The starting design was a 90-residue helical minibinder, modelled against an integration host factor-like helix-two turn-helix domain-containing protein from Micrococcaceae. All structures and binding effects described here were inferred by computation, and none was observed in an experiment.

Target sequence: MALRPLTDDERAAAREKATRARTARADVKKGLRERRMTVAQILERADQEEAVSRLKVSDLLESTPGIGKVRSAAIMEEIGIARTRRLRGLGVHQRKALIEYLDR

Starting binder sequence: MMEELIEKIEKGKEELLKLLENPDAKESVKEIFEKLLKKAAEAFENGDLQAFVKYLLGEFLVDLVPYFDGENEDKLFKFAFDIYDFLVAN

Backbone model:
């Protein structure tokens, strides 16, 4: 099937979609950093929002107060979460472990 | 055409990577481009160019936009639109 040229409106829509995704991700990371959101709340939001579901687990952990790259990697290794894993790819047991570890 | 598409993607990848200084950001961007190249190869194998462009203009941009802002974000979008325009012309 042949492709048609993109209209200016279609180009604008692609930009808008990416911008909304950046904003949604930034919002949850800020909420975690400022202790206004829990990991459990962010995981529930990920079930409803594609942009949040595609956030890397490492990015989420590193937004948690007191957790840097070294501790993030150690937590992921202990739970058995691959370095590149995104929130959408977490299994039920991994979700529970992450919540128990971080939300106390 | 596939060879030309791959070369355009690789060139765009190198140009965008030069804008980044953080090694972790570079690694993440490289991984996303590897997926784009896989999607391109699948599109030619299966004859499903629509799936490729849907990924290119959707999830690809969504995954990359956190690494580029200001003028660099414009360069990211220019890359994606140039790839699409290349496919339209060929």
């Amino acid at each position: 099937m042949a492709l048609r040229p993109l209209t200016d409106d279609e180009r604008a829509a692609a930009r808008e979609k990416a911008t909304r995704a950046r904003t949604a991700r930034a919002d949850v990371k800020k909420g975690l950093r400022e202790r206004r959101m829990t990991v459990a709340q962010i995981l529930e939001r990920a079930d409803q929002e594609e942009a949040v579901s595609r956030l890397k687990v490492s990015d989420l952990l590193e937004s948690t107060p007191g957790i840097g790259k070294v501790r993030s990697a150690a937590i992921m290794e202990e739970i058995g979460i691959a370095r590149t894993r995104r929130l959408r790819g977490l299994g039920v047991h991994q979700r529970k472990a992450l919540i128990e570890y971080l939300d106390r | 055409m596939m060879e030309e598409l791959i070369e355009k993607i690789e060139k765009g990848k190198e140009e965008l990577l030069k804008l980044l200084e953080n090694p972790d950001a570079k690694e993440s961007v490289k991984e996303i481009f590897e997926k784009l190249l896989k999607k391109a190869a699948e599109a030619f194998e299966n004859g499903d160019l629509q799936a490729f462009v849907k990924y290119l203009l959707g999830e690809f941009l969504v995954d990359l936009v956190p690494y580029f802002d200001g003028e660099n974000e414009d360069k990211l979008f220019k890359f994606a639109f140039d790839i699409y325009d290349f496919l339209v012309a060929n």

The binder's third and fourth helices lay against the target's N-terminal loop and the helix that follows it. Binder residues including Val53, Leu57, Tyr84 and Val88 covered the loop from Leu3 to Leu6, while Val62, Val65, Phe77 and Phe81 met a helical face bearing the target's Ala14, Ala18 and Ala21. Around this nonpolar strip, acidic binder side chains paired with the target's Arg11, Arg15, Arg22, Arg25 and Arg54. The binder's second helix reached toward target Lys56, Lys69 and Arg83.

The first variant, Val65Ile in the third helix, was predicted to be advantageous. Both valine and isoleucine rested against the target's Ala18 and Arg22, so the partners stayed the same. Isoleucine is branched like valine but has one more carbon, which may have filled the space beside the small alanine more completely. This variant became the baseline, the design on which further substitutions were made and judged.

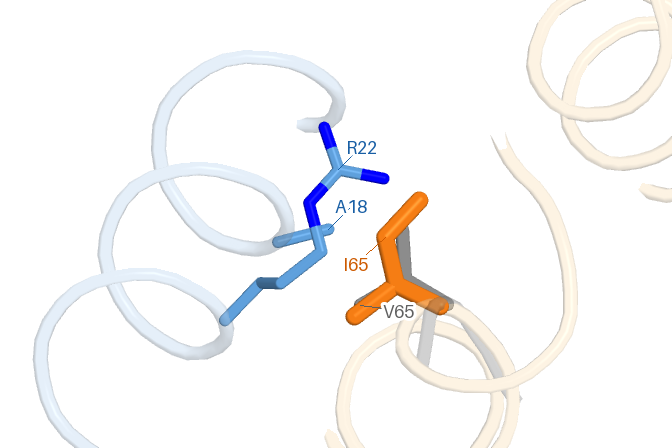
Val65Ile beside target Ala18 and Arg22, with the old side chain in gray, the new one in orange and target residues in blue. Here and below, any dashes link polar atoms that lie close in one sampled model; only those that persist from model to model count as bonds in the text.

Val88Ala, near the end of the fourth helix, left predicted affinity about the same. Valine had touched the target's Leu3, Arg4 and Pro5, whereas alanine reached only Leu3. Binder Gln50 also came into contact with Leu3, perhaps offsetting the smaller side chain. The baseline kept its valine.

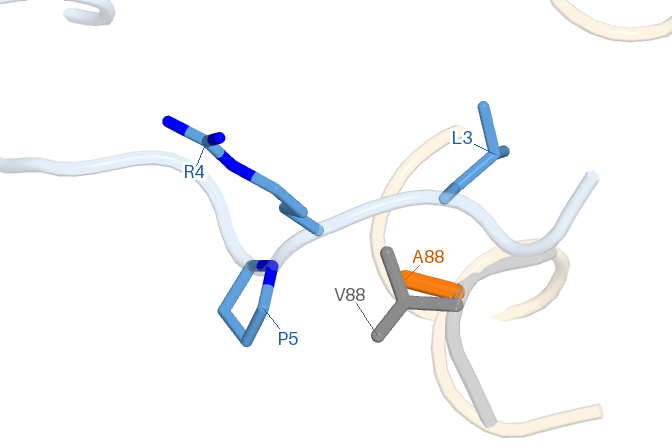
Val88Ala with target Leu3, Arg4 and Pro5.

Asp85Phe, one turn back along that helix, brought a predicted loss. Aspartate had formed a salt bridge with the target's Arg11, but phenylalanine found no lasting partner, and binder Phe81 lost its contact with target Ala14. The substitution apparently gave up a useful charge pair without gaining any packing, and it was dropped.

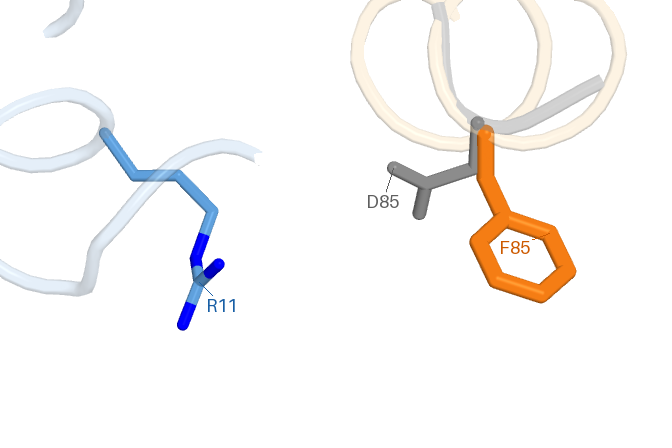
Asp85Phe with target Arg11.

Phe77Gln, also in the fourth helix, was predicted to be severely damaging. The phenylalanine ring had lain across the target's Arg15 and Ala18, and glutamine held on to Arg15 alone. Elsewhere, binder Val62 gained contact with target Arg54, but Asp63 lost its salt bridge to target Arg25 and Tyr84 came away from target Pro5. A flexible, polar amide was probably a poor cover for the nonpolar surface around Ala18. Phenylalanine stayed.

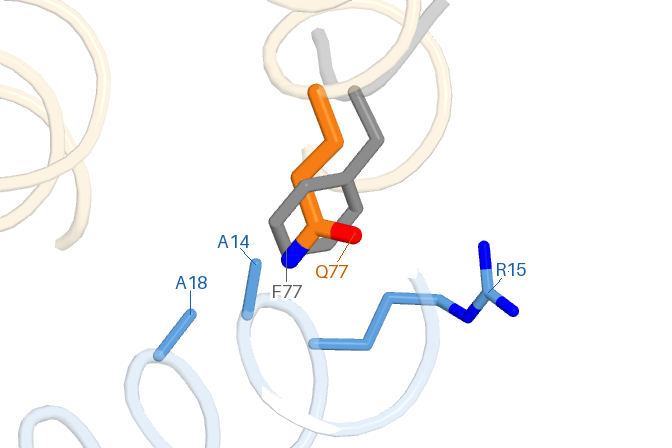
Phe77Gln with target Ala14, Arg15 and Ala18.

Pro66Asp, in the third helix, produced a large predicted gain. Proline had only grazed the target's Arg22 and Arg25, while aspartate formed a salt bridge with Arg25. Binder Val62 gained packing against target Lys17, and the Ile65 backbone gained a hydrogen bond to target Arg22, although salt bridges from binder Glu59 to target Arg88 and from binder Asp63 to Arg25 disappeared. Position 66 may have been the better place from which to meet Arg25, and removing proline may also have eased the local backbone. This substitution could not separate the two effects. Asp66 joined Ile65 in the baseline.

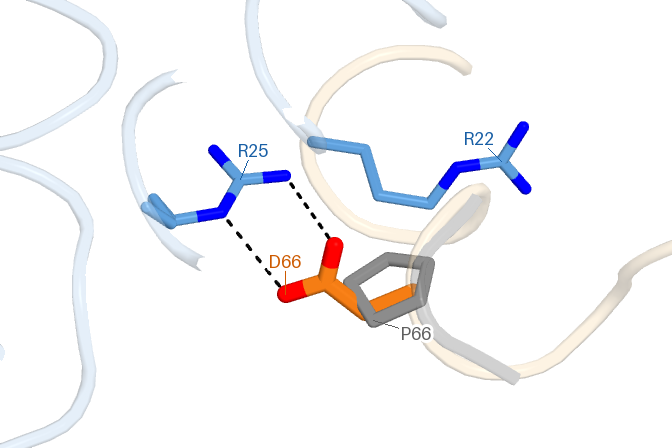
Pro66Asp with target Arg22 and Arg25.

With Ser28Tyr, in the second helix, the design was less likely to bind, by the model. Serine's hydrogen bond to the target's Lys56 gave way to a glancing contact between tyrosine and target Arg86. Binder Asp24 also parted from target Lys69, and binder Glu31 from target Thr84. The bulky ring seems to have unsettled this edge of the interface, outweighing any relief as binder Glu59 separated from the target's like-charged Glu50. Serine was retained.

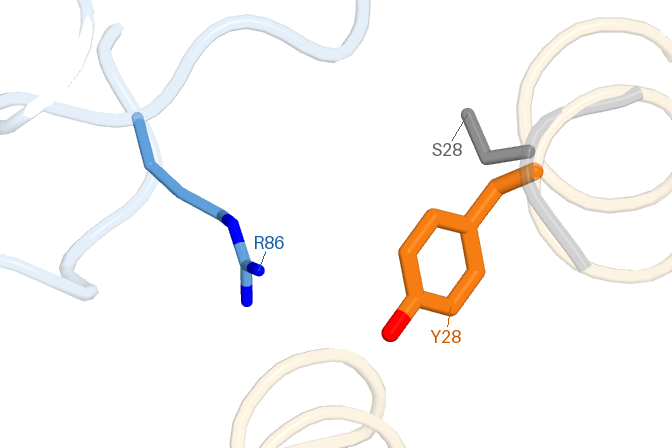
Ser28Tyr with target Arg86, the old binder superimposed on the new pose.

Leu57Lys, in the third helix, was predicted to be tolerated, with no clear change. Leucine had sat against the target's Leu6, and lysine merely brushed Leu6 and Ala14. Binder Phe81 and Tyr84 also covered Leu6, which may explain why weakening this hydrophobic contact cost so little. The lysine was not carried forward.

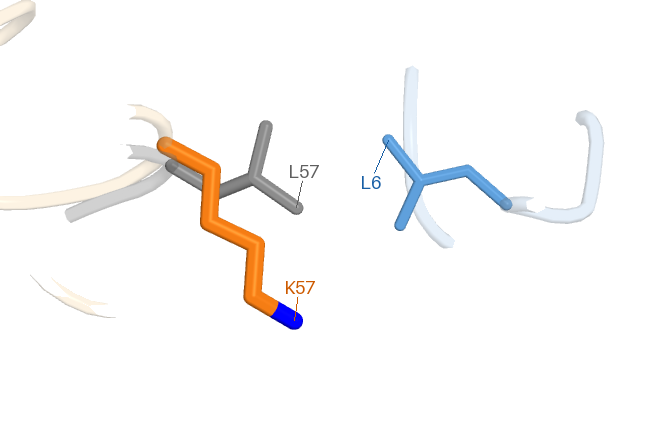
Leu57Lys with target Leu6.

Val88Ala was then tried on the baseline containing Asp66, and predicted affinity again hardly moved. Alanine kept valine's contact with the target's Leu3 but lost Pro5, and binder Leu87 slipped off Leu3. The result suggested that close packing at this tip of the binder was dispensable. The baseline was unchanged.

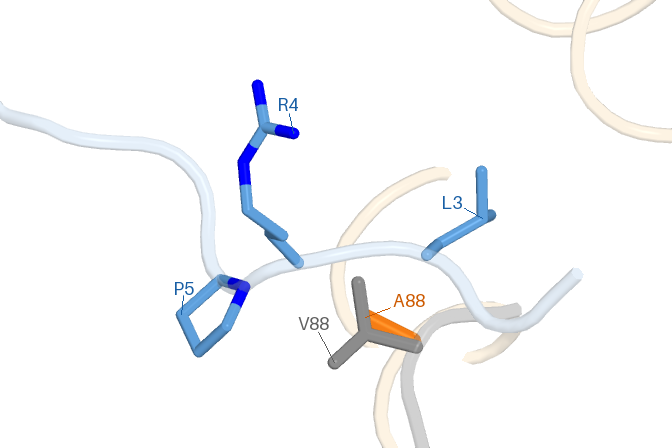
Val88Ala with Leu3, Arg4 and Pro5 of the target.

Lys8Arg, in the first helix, was predicted to be neutral. Neither side chain made a persistent contact with the target, and the positive charge was conserved. A contact between binder Leu49 and target Leu3 disappeared without evident cost. Lysine remained in place.

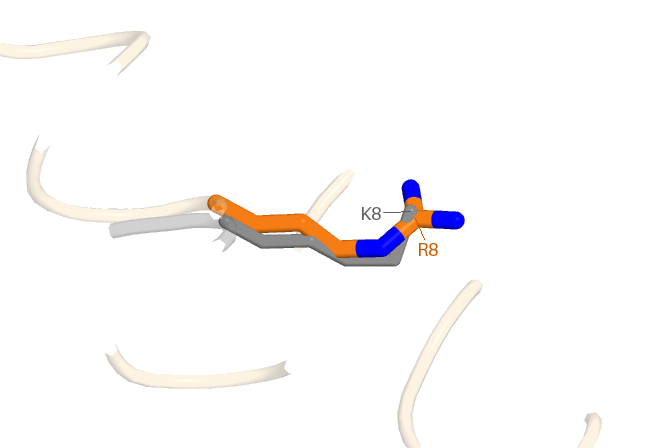
Lys8Arg, with no target residue near enough to be drawn.

Predicted affinity was lower with Val62Trp, in the third helix. Valine had nestled against the target's Lys17 and Ala21, with a backbone hydrogen bond to Arg25. Tryptophan preserved all of this and added target Ala18, while binder Val88 picked up target Arg4. These contacts did not explain the loss, though such a large ring may have been hard to accommodate between closely set helices. The variant was set aside.

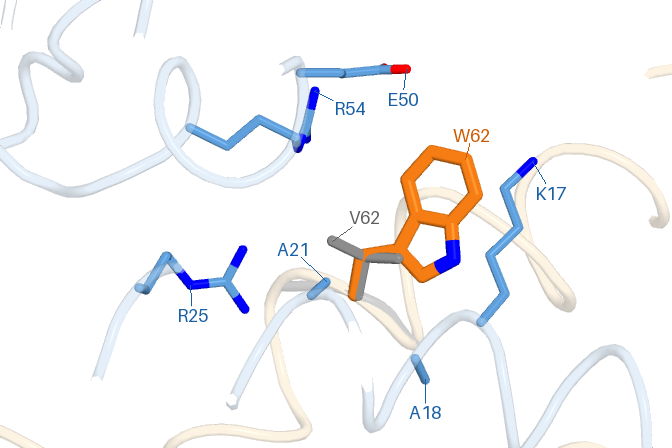
Val62Trp with target Lys17, Ala18, Ala21, Arg25, Glu50 and Arg54.

Glu73Pro, early in the fourth helix, left the design about as likely to bind, by the model. Glutamate's salt bridge to the target's Arg22 vanished, and proline made no stable contact in its place. Also lost were the Ile65 backbone hydrogen bond to Arg22 and the salt bridge from binder Asp74 to target Arg15. Charge pairs exposed to water often contribute little, and proline fits best near the start of a helix, so both factors may have softened the change. It was not adopted.

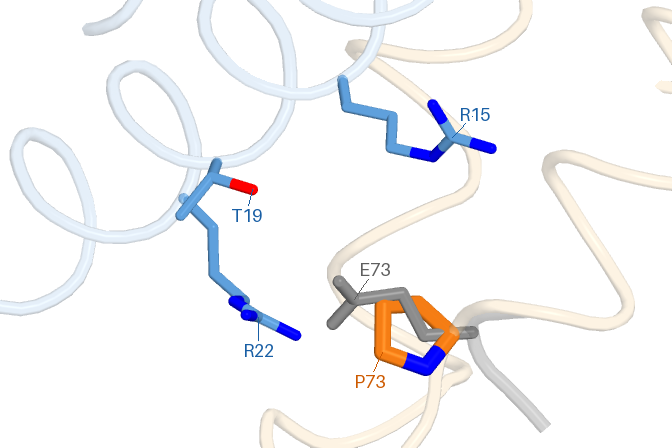
Glu73Pro with target Arg15, Thr19 and Arg22.

Asp63Trp, in the third helix, caused a large predicted loss. Aspartate had made a salt bridge with the target's Arg54, whereas tryptophan leaned against Arg54, Arg86 and Arg88. Binder Val62 and Asp66 gained contacts with Arg54, as did Tyr67 with Arg86. Meanwhile, the second helix's Asp24, Ser28 and Glu31 lost their respective target partners, Lys69, Lys56 and Thr84. Replacing a compact acid with a large ring apparently shifted the binder into a less favorable position, so aspartate stayed.

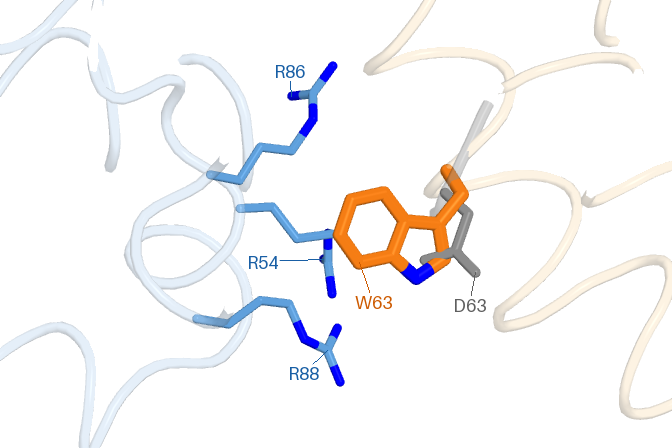
Asp63Trp with target Arg54, Arg86 and Arg88, the old binder overlaid on the new pose.

Ile65Tyr made the design far less likely to bind, by the model. Tyrosine retained isoleucine's contacts with the target's Ala18 and Arg22, extended to Thr19, and added hydrogen bonds to Thr19 and Arg22. Binder Tyr84 and Val88 even gained contacts on the target's N-terminal loop, so the contacts alone gave no reason for the decline. Taken with Val65Ile, the result suggested a site suited to a medium-sized aliphatic side chain, where a long, hydroxyl-tipped ring fitted poorly. The baseline kept Ile65.

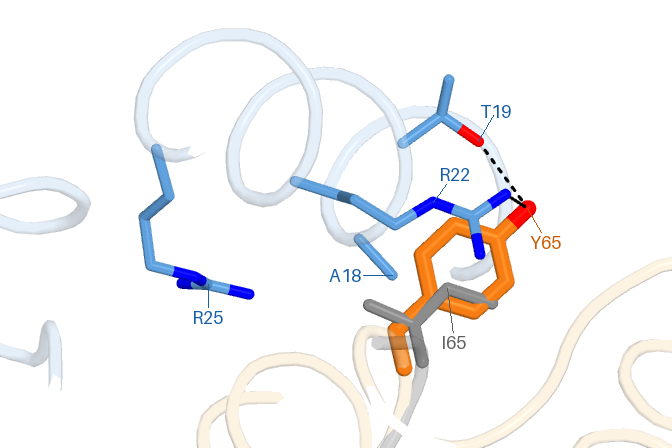
Ile65Tyr with target Ala18, Thr19, Arg22 and Arg25.

With Phe77Leu, predicted affinity was much lower. Like glutamine before it, leucine touched the target's Arg15 but missed Ala18. Binder Val62 traded target Lys17 for Ala18 and lost its backbone hydrogen bond to Arg25. New salt bridges, from binder Asp63 to target Arg25 and binder Asp69 to target Arg22, evidently did not compensate. Hydrophobicity alone seemed insufficient at position 77, and the substitution was discarded.

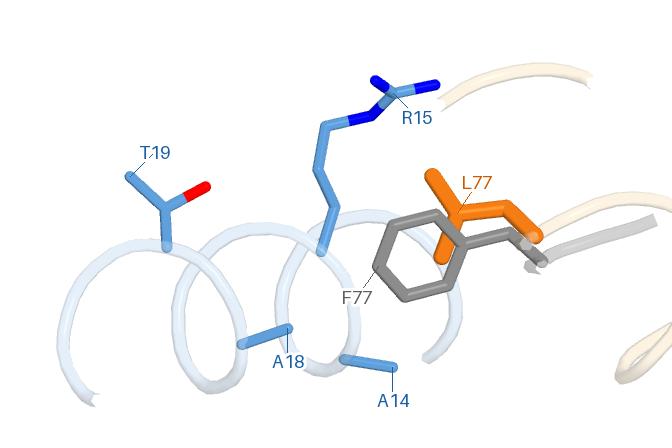
Phe77Leu with target Ala14, Arg15, Ala18 and Thr19.

Glu31Asp, in the second helix, brought neither a predicted gain nor a loss. In the baseline, glutamate lay against the target's Thr84, and the shorter aspartate instead formed a salt bridge with target Arg83. One peripheral interaction appeared to replace another of similar worth, and the baseline stood.

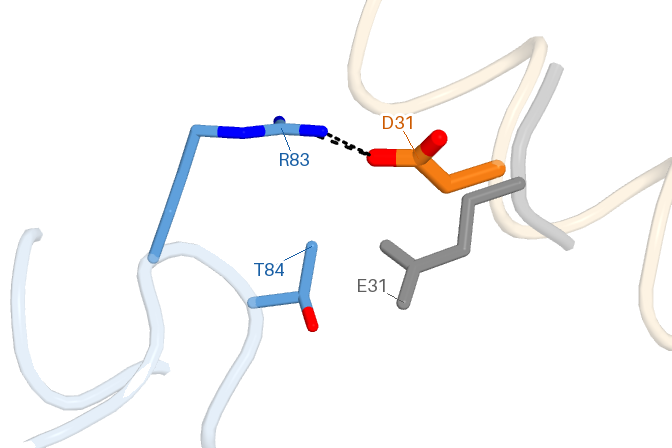
Glu31Asp with target Arg83 and Thr84.

Tyr84Asn, in the fourth helix, was predicted to be tolerated, coming out about level with the baseline. Tyrosine had covered the target's Pro5 and Leu6 and hydrogen-bonded to the backbone of Arg4. Asparagine retained only the Leu6 contact, but binder Gln50 met target Leu3 and Val88 met Arg4. The loop could perhaps settle against the binder in several comparable ways. Tyrosine was kept.

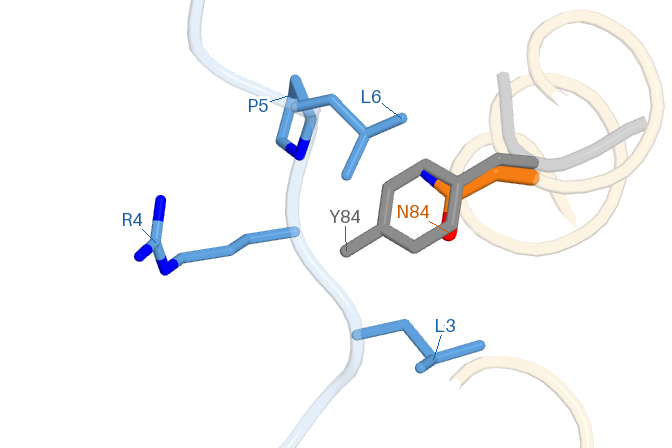
Tyr84Asn with target Leu3, Arg4, Pro5 and Leu6.

Phe77Met was predicted to be highly damaging. Methionine reached the target's Ala14 and Arg15 but lost the ring's contact with Ala18. As in the leucine variant, binder Val62 moved onto Ala18 and gave up target Lys17 and its hydrogen bond to Arg25. Binder Asp63 switched from target Arg54 to Arg25, and Glu31 gained a salt bridge with target Lys56. A flexible chain probably could not reproduce the broad, flat surface of phenylalanine, which remained in the baseline.

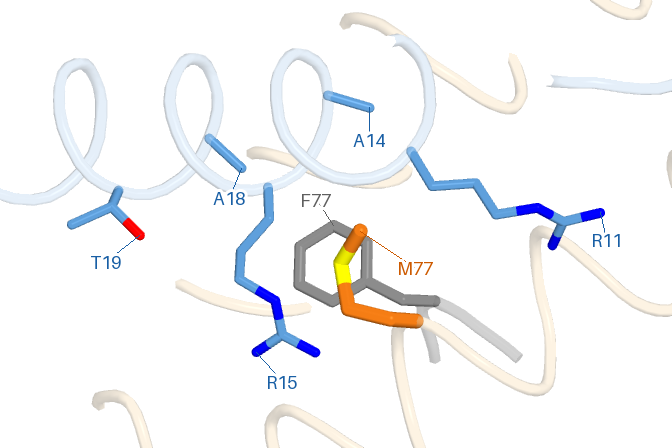
Phe77Met with target Arg11, Ala14, Arg15, Ala18 and Thr19.

Asp24Asn, in the second helix, left predicted affinity essentially unchanged. The neutral amide lost aspartate's salt bridge to the target's Lys69 and found no regular partner, while binder Leu49 lost touch with target Leu3. This outlying charge pair seemed to contribute little. The substitution was not taken up.

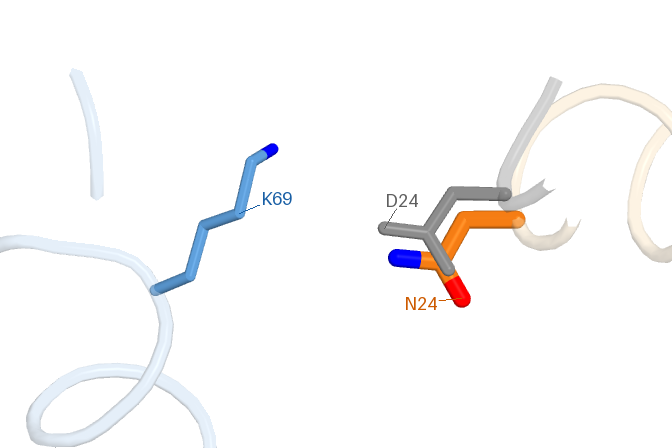
Asp24Asn with target Lys69.

The best design overall carried Val65Ile and Pro66Asp. By the model, it was far more likely to bind than the starting design, and its interface was predicted with confidence.

Final binder sequence: MMEELIEKIEKGKEELLKLLENPDAKESVKEIFEKLLKKAAEAFENGDLQAFVKYLLGEFLVDLIDYFDGENEDKLFKFAFDIYDFLVAN

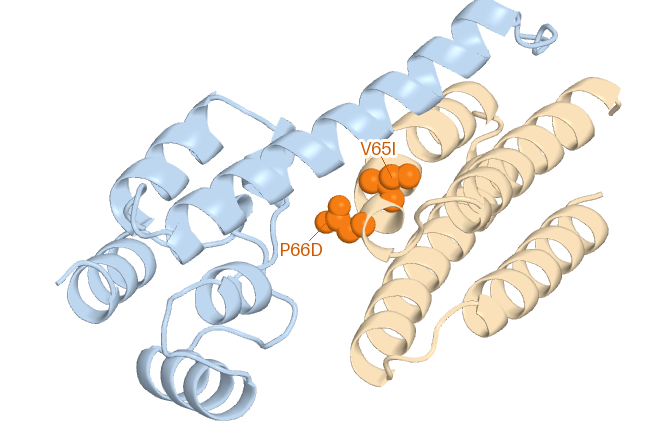
The whole final complex, with the target in pale blue, the binder in pale orange and the side chains that differ from the start as orange spheres.

Against this target, the predictions favored closely fitted nonpolar side chains along the helical face that carries Ala14, Ala18 and Ala21. Binder position 77 did best with phenylalanine, since glutamine, leucine and methionine each lost target Ala18 and brought a large predicted loss. Position 65 favored isoleucine over valine, and strongly over tyrosine, while position 62 favored valine over tryptophan. Around that core, the predictions favored aspartates at binder positions 66, 63 and 85, facing the target's Arg25, Arg54 and Arg11 respectively, along with a small hydrogen-bonding serine at 28.

The model was more forgiving of single substitutions at binder positions 57, 84 and 88, against the target's N-terminal loop, and at the acidic positions 24, 31 and 73. The changes it argued against were removing the ring at 77 and introducing bulky aromatics at 28, 62, 63, 65 or 85, even where they added contacts. What it favored was a snug nonpolar core over the target's alanines, bordered by short acidic side chains that meet its arginines.